The binder covers a helical face of an acylphosphatase from Micrococcales, along with the loop leading into that helix, a neighboring loop and the end of the chain. This surface mixes glycines and alanines with charged side chains, and the 88-residue minibinder meets it with two helices and their connecting loop. All structures and binding outcomes described here come from computation, not experiment.

Target sequence: MSIRVHVLVRGAVQGVGFRAAAEHAARDAGVAGFVRNRTDGTLEAALEGERADVDRVLELLRTGPDGAHVTGVEVEQVPLRDERSFAVR

Starting binder sequence: SFFREMLSMLDTLERSIEAGNDLADHAIFLKNQIKRYEDEMSPEVKSLLEELLAVLSKPTISDEDKKRIAELIEELKKVARAEEAAAQ

Predicted starting complex, target first:
Amino acid sequence: MSIRVHVLVRGAVQGVGFRAAAEHAARDAGVAGFVRNRTDGTLEAALEGERADVDRVLELLRTGPDGAHVTGVEVEQVPLRDERSFAVR
Amino acid sequence: SFFREMLSMLDTLERSIEAGNDLADHAIFLKNQIKRYEDEMSPEVKSLLEELLAVLSKPTISDEDKKRIAELIEELKKVARAEEAAAQ
């Protein structure tokens, strides 16, 4: 069954290719949702799909790509939106 | 392997363009991948990836630039597949 999570990633996480890395991981895992940079310096994502697949993308978000320094990740399960693609906003 | 990762990255970029996604982070992601796999690249693959990076790094990516990106992606796929086959 599909789940959806909302994610806030804190740290040195903007301007380091993070959105492209997240998009790559999400498409590879078949996970829908979005990723965007917030004006407060955080990276925001929503991940929707099978729990195992969502967990794989979450692992990327907790680690970050080369050049990123992740200091905190907040995850909240939220209602499904029945999204079929992954957007970069 | 490098070849599989490169083909996957190129597919993601292609789909991101089709979706109208913001491409700013793709230049950074590609630059990091070039650096990460530098010692595994043929000169031909490296040259094509650096040209792709140059187009992606422009402040504004025009429709003409998107055509060039598509051409470079197709050439990279051809070269990468030929090199993978020769290595077997």

Each step makes a swap in the binder and is compared with the working design, the best one up to that point.

## Step 1: His26Arg

His26Arg is predicted to destabilize the complex severely. On the binder's second helix, His26 rests against target Ala20 and hydrogen-bonds to Glu23. Arginine could pair with glutamate in principle, but the variant has no reliable docked arrangement, perhaps because the side chain is too long for this spot.

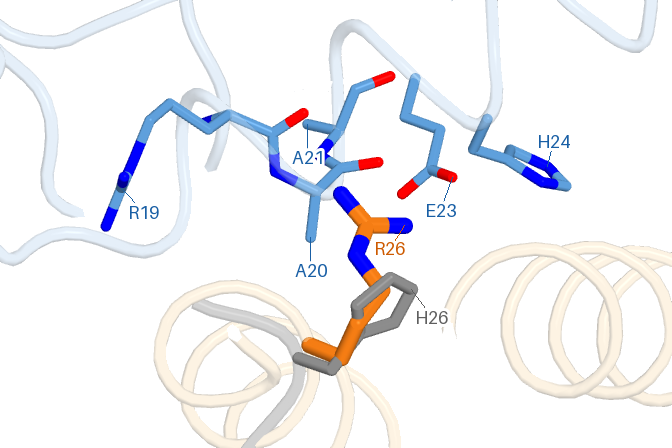
His26Arg overlaid on the earlier design's pose, with the old side chain gray, the new one orange and target residues, including Ala20 and Glu23, blue. Each close-up shows one of several predicted models, with close polar atoms joined by dashes; some don't hold up in repeat predictions, and the text doesn't count them.

## Step 2: Thr12Asp

Thr12Asp gives a much poorer predicted binder. Thr12, on the first helix, lies against target Glu23 and His24 and hydrogen-bonds to the latter. With aspartate, the binder cannot be placed with confidence. The swap removes threonine's branched shape and brings a negative charge near Glu23, and either could contribute.

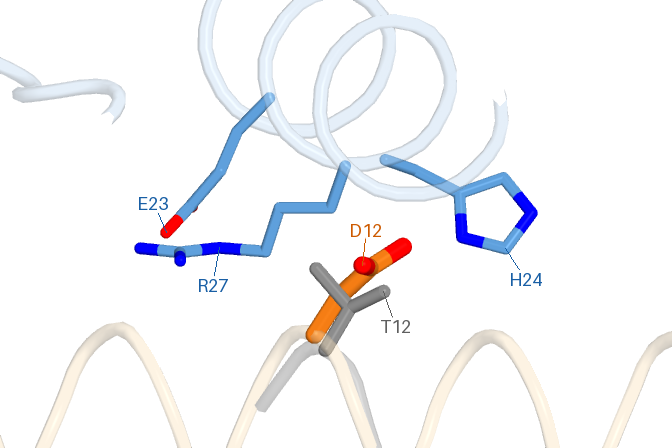
Thr12Asp overlaid on the earlier design's pose beside target Glu23, His24 and Arg27.

## Step 3: Ser16Asp

Ser16Asp is also predicted to be strongly destabilizing. The first-helix serine hydrogen-bonds to target Glu23, whereas the variant's placement is uncertain. Aspartate normally cannot donate a hydrogen bond to a carboxylate and would tend to repel it.

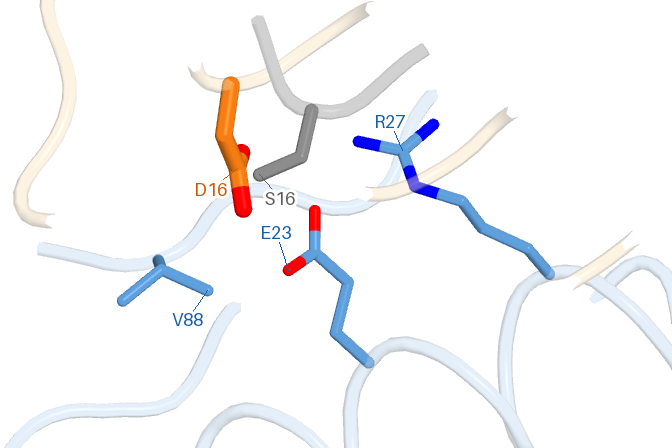
Ser16Asp with target Glu23, Arg27 and Val88.

## Step 4: Arg15Tyr

Arg15Tyr leaves predicted binding essentially unchanged. Both side chains reach from the first helix to lie against target Arg27, suggesting that this contact does not depend on the binder's charge. The working design keeps arginine.

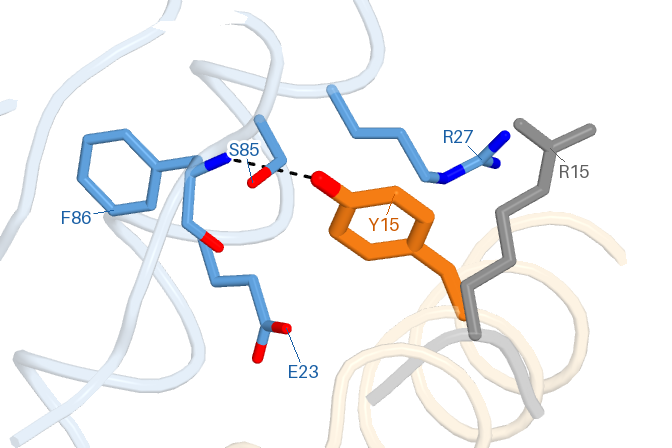
Arg15Tyr near target Glu23 and Arg27.

## Step 5: Phe29Tyr

Phe29Tyr is predicted to stabilize the complex. Like phenylalanine, tyrosine extends from the second helix over target Ala20, Ala21 and His24, whose small alanines leave room for a ring. The added hydroxyl may suit the polar edge of this patch, although the unchanged contacts do not explain the gain. Tyr29 enters the working design.

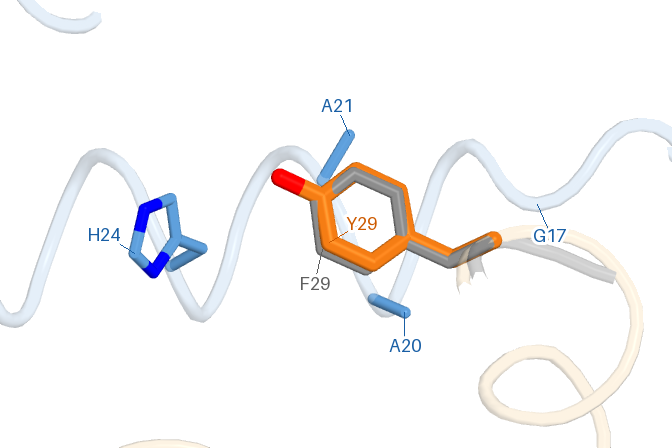
Phe29Tyr with target Ala20, Ala21 and His24.

## Step 6: Thr12Asn

With Thr12Asn, the design becomes a far poorer predicted binder. In the working design, Thr12 touches target Glu23, His24 and Arg27 and hydrogen-bonds to His24 and Arg27. Asparagine yields no dependable model of the complex. Since it is neutral, charge alone is unlikely to explain this position's sensitivity.

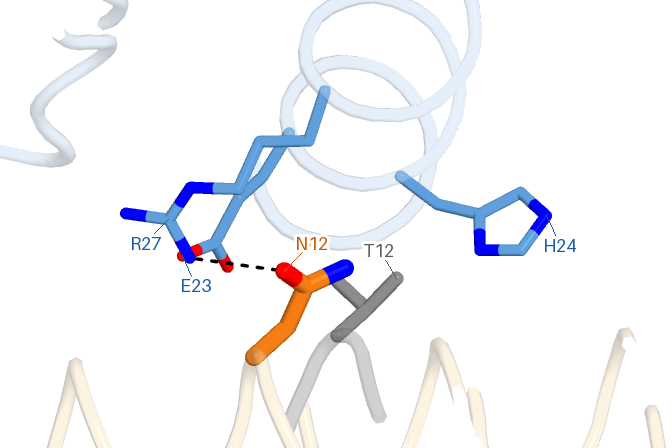
Thr12Asn beside target Glu23, His24 and Arg27.

## Step 7: Ser8Tyr

Ser8Tyr sharply destabilizes the predicted complex. Ser8, on the first helix, hydrogen-bonds to target Asp28 and, through its backbone, to Arg27. Tyrosine leaves the docking unresolved, plausibly because its bulk prevents such a close approach.

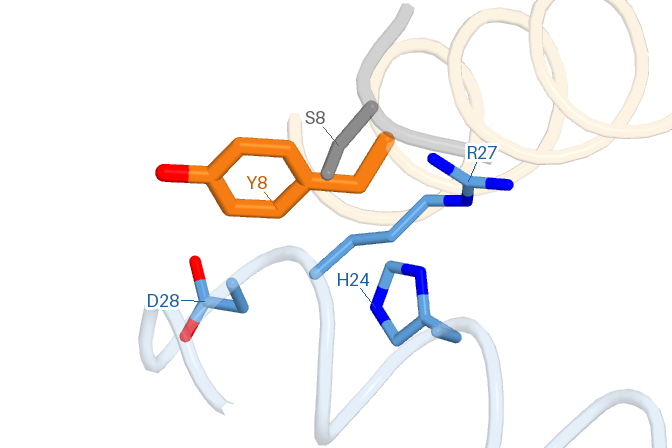
Ser8Tyr with target His24, Arg27 and Asp28.

## Step 8: Asn32His

Asn32His makes no appreciable difference to predicted stability. Histidine preserves this second-helix position's hydrogen bond to the backbone of target Asp66 and also leans against that residue. Elsewhere, binder Ser8 loses its bond to target Asp28, so the changes may offset each other. Asn32 stays.

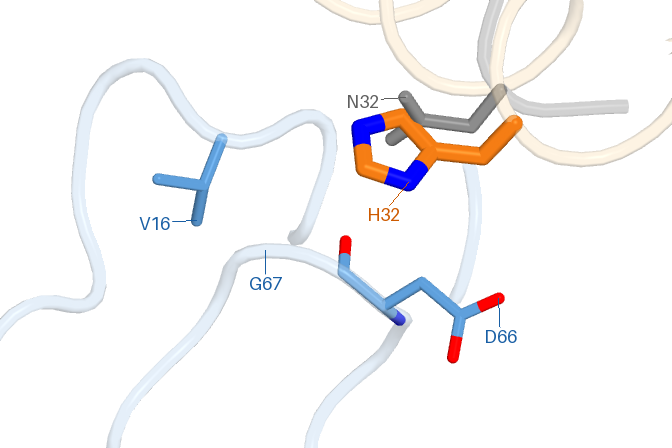
Asn32His near target Val16, Asp66 and Gly67.

## Step 9: Ile28Phe

Ile28Phe produces a markedly poorer predicted binder. From the second helix, isoleucine fits against the target loop at Gly15, Val16 and Gly17. Phenylalanine still touches Val16 and Gly17 but loses Gly15. A flat, rigid ring probably follows this loop less well than a branched aliphatic side chain.

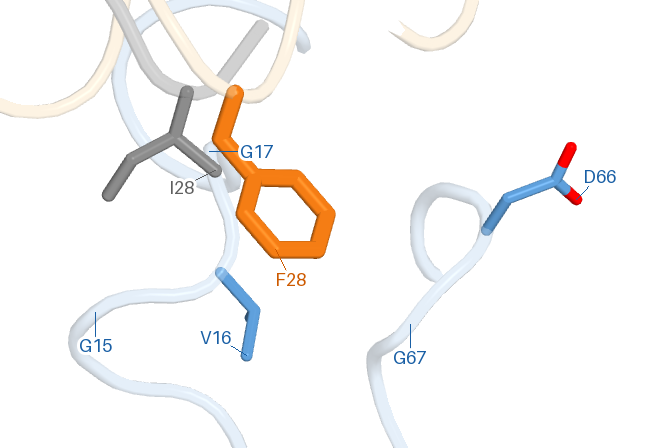
Ile28Phe against target Gly15, Val16 and Gly17.

## Step 10: Ser16Ala

A large predicted destabilization follows Ser16Ala. Alanine removes the hydroxyl that bonds to target Glu23, and no convincing docked structure remains. It adds neither bulk nor charge, so this result and Ser16Asp together point to the importance of the hydrogen bond.

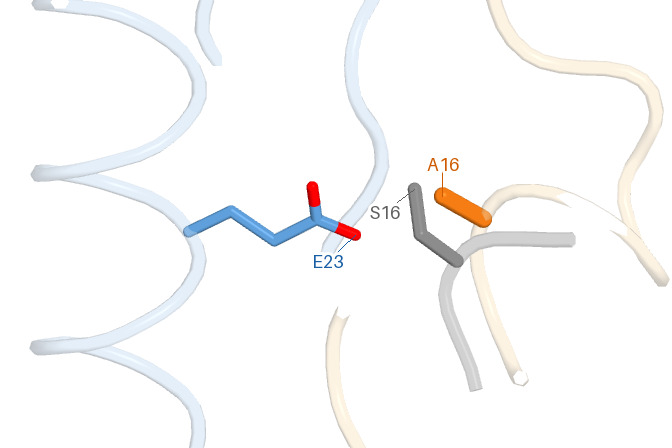
Ser16Ala opposite target Glu23.

## Step 11: Asn21Asp

Asn21Asp is predicted to destabilize the complex greatly. In the binder's connecting loop, Asn21 hydrogen-bonds to target Glu23 and the backbone of Phe86 and Val88, while touching Ala87 and Val88. The variant has no well-defined binding mode. Aspartate is similar in size, which suggests that the lost amide donor or the new charge beside Glu23 is responsible.

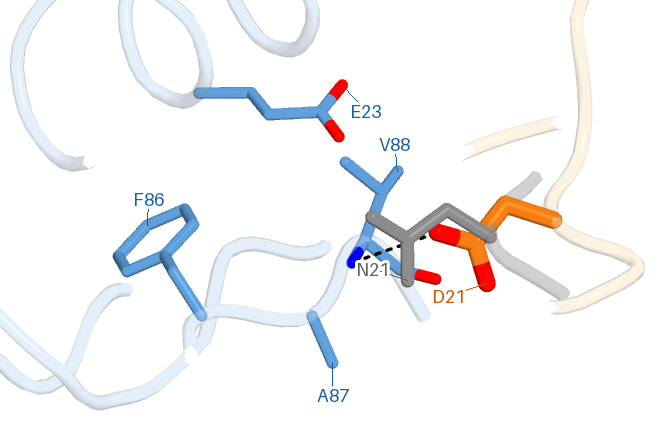
Asn21Asp with target Glu23, Phe86, Ala87 and Val88.

## Step 12: Asp22Trp

The Asp22Trp variant is a far poorer predicted binder. Asp22, also in the loop, forms a salt bridge with target Arg19 and meets Val88, including through a hydrogen bond between backbones. Tryptophan cannot supply the salt bridge and may crowd the loop, and the variant cannot be docked reliably.

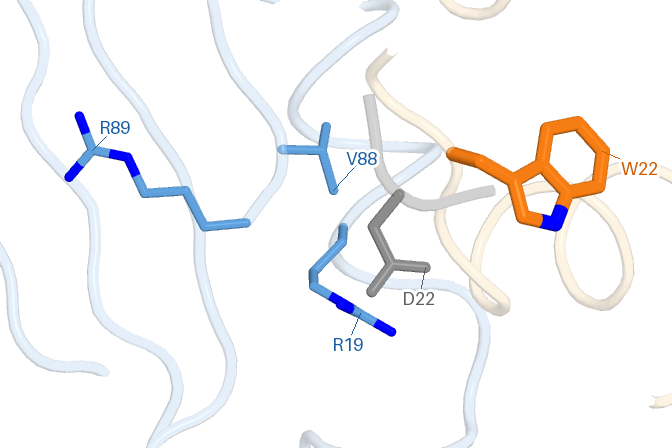
Asp22Trp overlaid on the earlier design's pose near target Arg19, Val88 and Arg89.

## Step 13: Asp25Glu

Asp25Glu strongly destabilizes the modelled complex. Asp25, on the second helix, nestles against target Gly17, Arg19 and Ala20, hydrogen-bonds to the backbone of Phe18 and Arg19, and forms a salt bridge with Arg19. Backbone amides at the start of a helix are natural partners for a carboxylate. Glutamate keeps the charge yet leaves the binder's position uncertain, suggesting that its extra methylene overshoots the site.

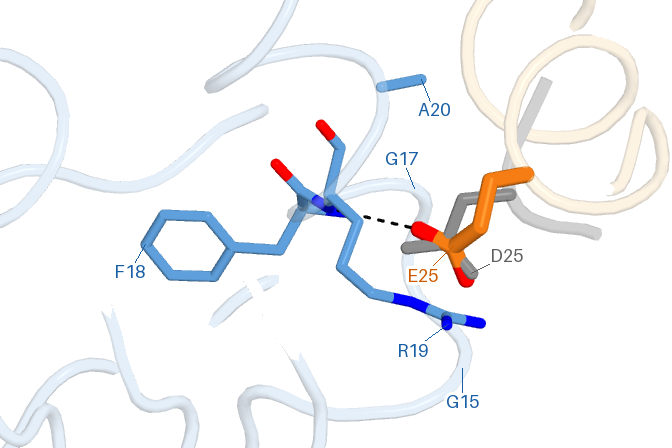
Asp25Glu with target Gly17, Phe18, Arg19 and Ala20.

## Step 14: Asp25Met

Asp25Met likewise gives a much poorer predicted binder. Methionine has no carboxylate for the target's backbone amides or Arg19, and no trustworthy arrangement emerges. Taken with glutamate, this implies that the site needs both aspartate's short reach and its chemistry.

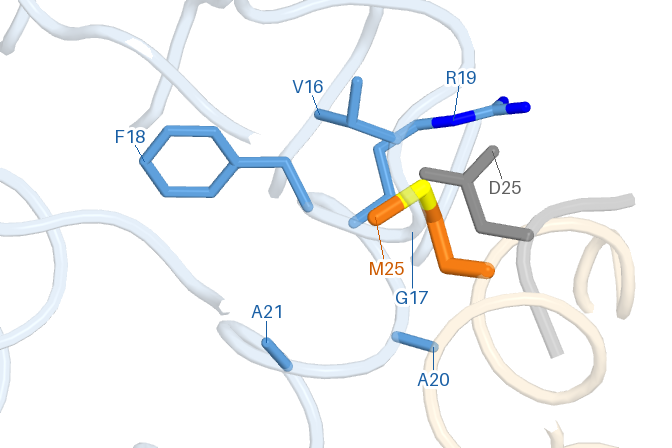
Asp25Met overlaid on the earlier design's pose beside target Gly17, Phe18, Arg19 and Ala20.

## Step 15: Glu5Asn

Glu5Asn is predicted to stabilize the complex substantially. In both the working design and the variant, this first-helix residue only grazes target His24. The changes lie elsewhere: binder Ser8, Tyr29 and the backbone of Met9 gain hydrogen bonds to His24, while Thr12 loses its own. The benefit may therefore be indirect, with a shorter, neutral residue letting its neighbors settle around the histidine. Asn5 joins Tyr29 in the working design.

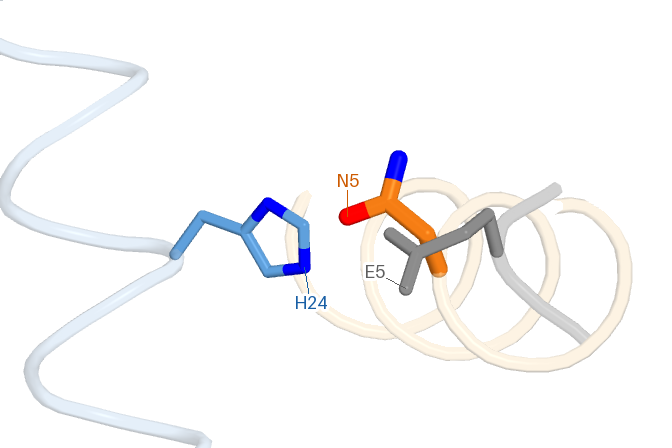
Glu5Asn near target His24.

## Step 16: Thr12Val

Thr12Val makes the design a much poorer predicted binder. Valine retains threonine's contacts with target Glu23 and His24 and adds Arg27, while binder Asn21 gains a hydrogen bond to the backbone of target Val88. However, binder Met9 and Tyr29 lose their bonds to His24. Considering all three replacements, the position appears to need threonine's combination of branching and a hydroxyl, even when that hydroxyl makes no direct bond to the target.

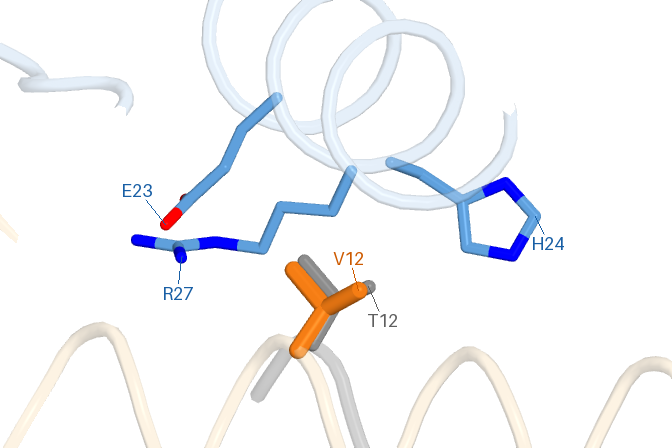
Thr12Val beside target Glu23, His24 and Arg27.

## Step 17: Arg36Tyr

Arg36Tyr is predicted to cause a large loss of stability. In the working design, Arg36 reaches from the second helix to form a salt bridge with target Asp66. Tyrosine makes no lasting contact with the target, so losing the charge pair is the likely cause.

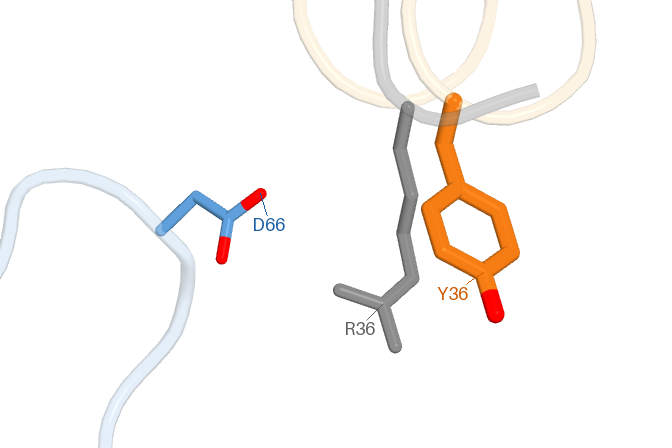
Arg36Tyr opposite target Asp66.

## Step 18: Arg36Val

Arg36Val, too, is a far poorer predicted binder. Valine gives up the salt bridge to target Asp66 and finds no steady partner. That small and large neutral residues fare alike suggests a need for arginine's charge and reach.

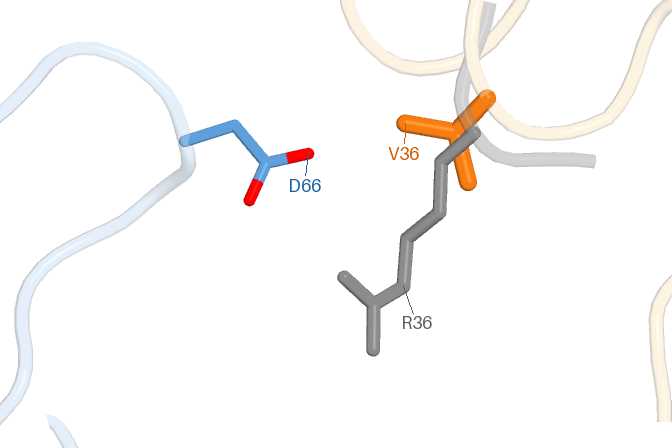
Arg36Val opposite target Asp66.

## The final design

The best design overall carries Glu5Asn/Phe29Tyr. It is a far better predicted binder than the starting sequence, and its interface is modelled with confidence.

Final binder sequence: SFFRNMLSMLDTLERSIEAGNDLADHAIYLKNQIKRYEDEMSPEVKSLLEELLAVLSKPTISDEDKKRIAELIEELKKVARAEEAAAQ

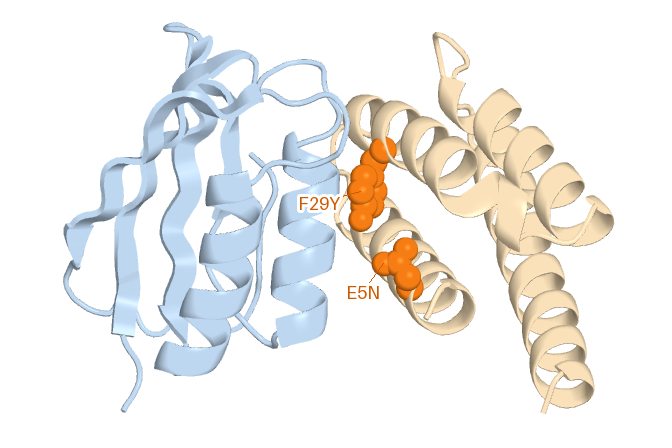
The whole final complex, with the target pale blue, the binder pale orange and the side chains that differ from the start as orange spheres.

## What the target wants

The predictions favor precisely sized polar side chains along the target helix. Binder Asp25 caps the start of that helix and, with Asp22, pairs with target Arg19. Target Glu23 is best met by hydrogen-bond donors, namely binder Ser16, Asn21 and His26. Around target His24, the favored arrangement is a small serine at binder position 8, the Met9 backbone, threonine at 12 and tyrosine at 29, with neutral asparagine rather than glutamate at 5.

At the target's loops, the models prefer branched, aliphatic Ile28 against Gly15 through Gly17, and positively charged Arg36 opposite Asp66. Binder positions 15 and 32 appear more forgiving, accepting tyrosine and histidine respectively.

The predictions argue against placing acids near target Glu23, removing the binder's Ser16 hydroxyl, replacing Thr12, lengthening Asp25 or His26, introducing large aromatics at binder positions 8, 22 or 28, and giving up the salt bridges to target Arg19 and Asp66.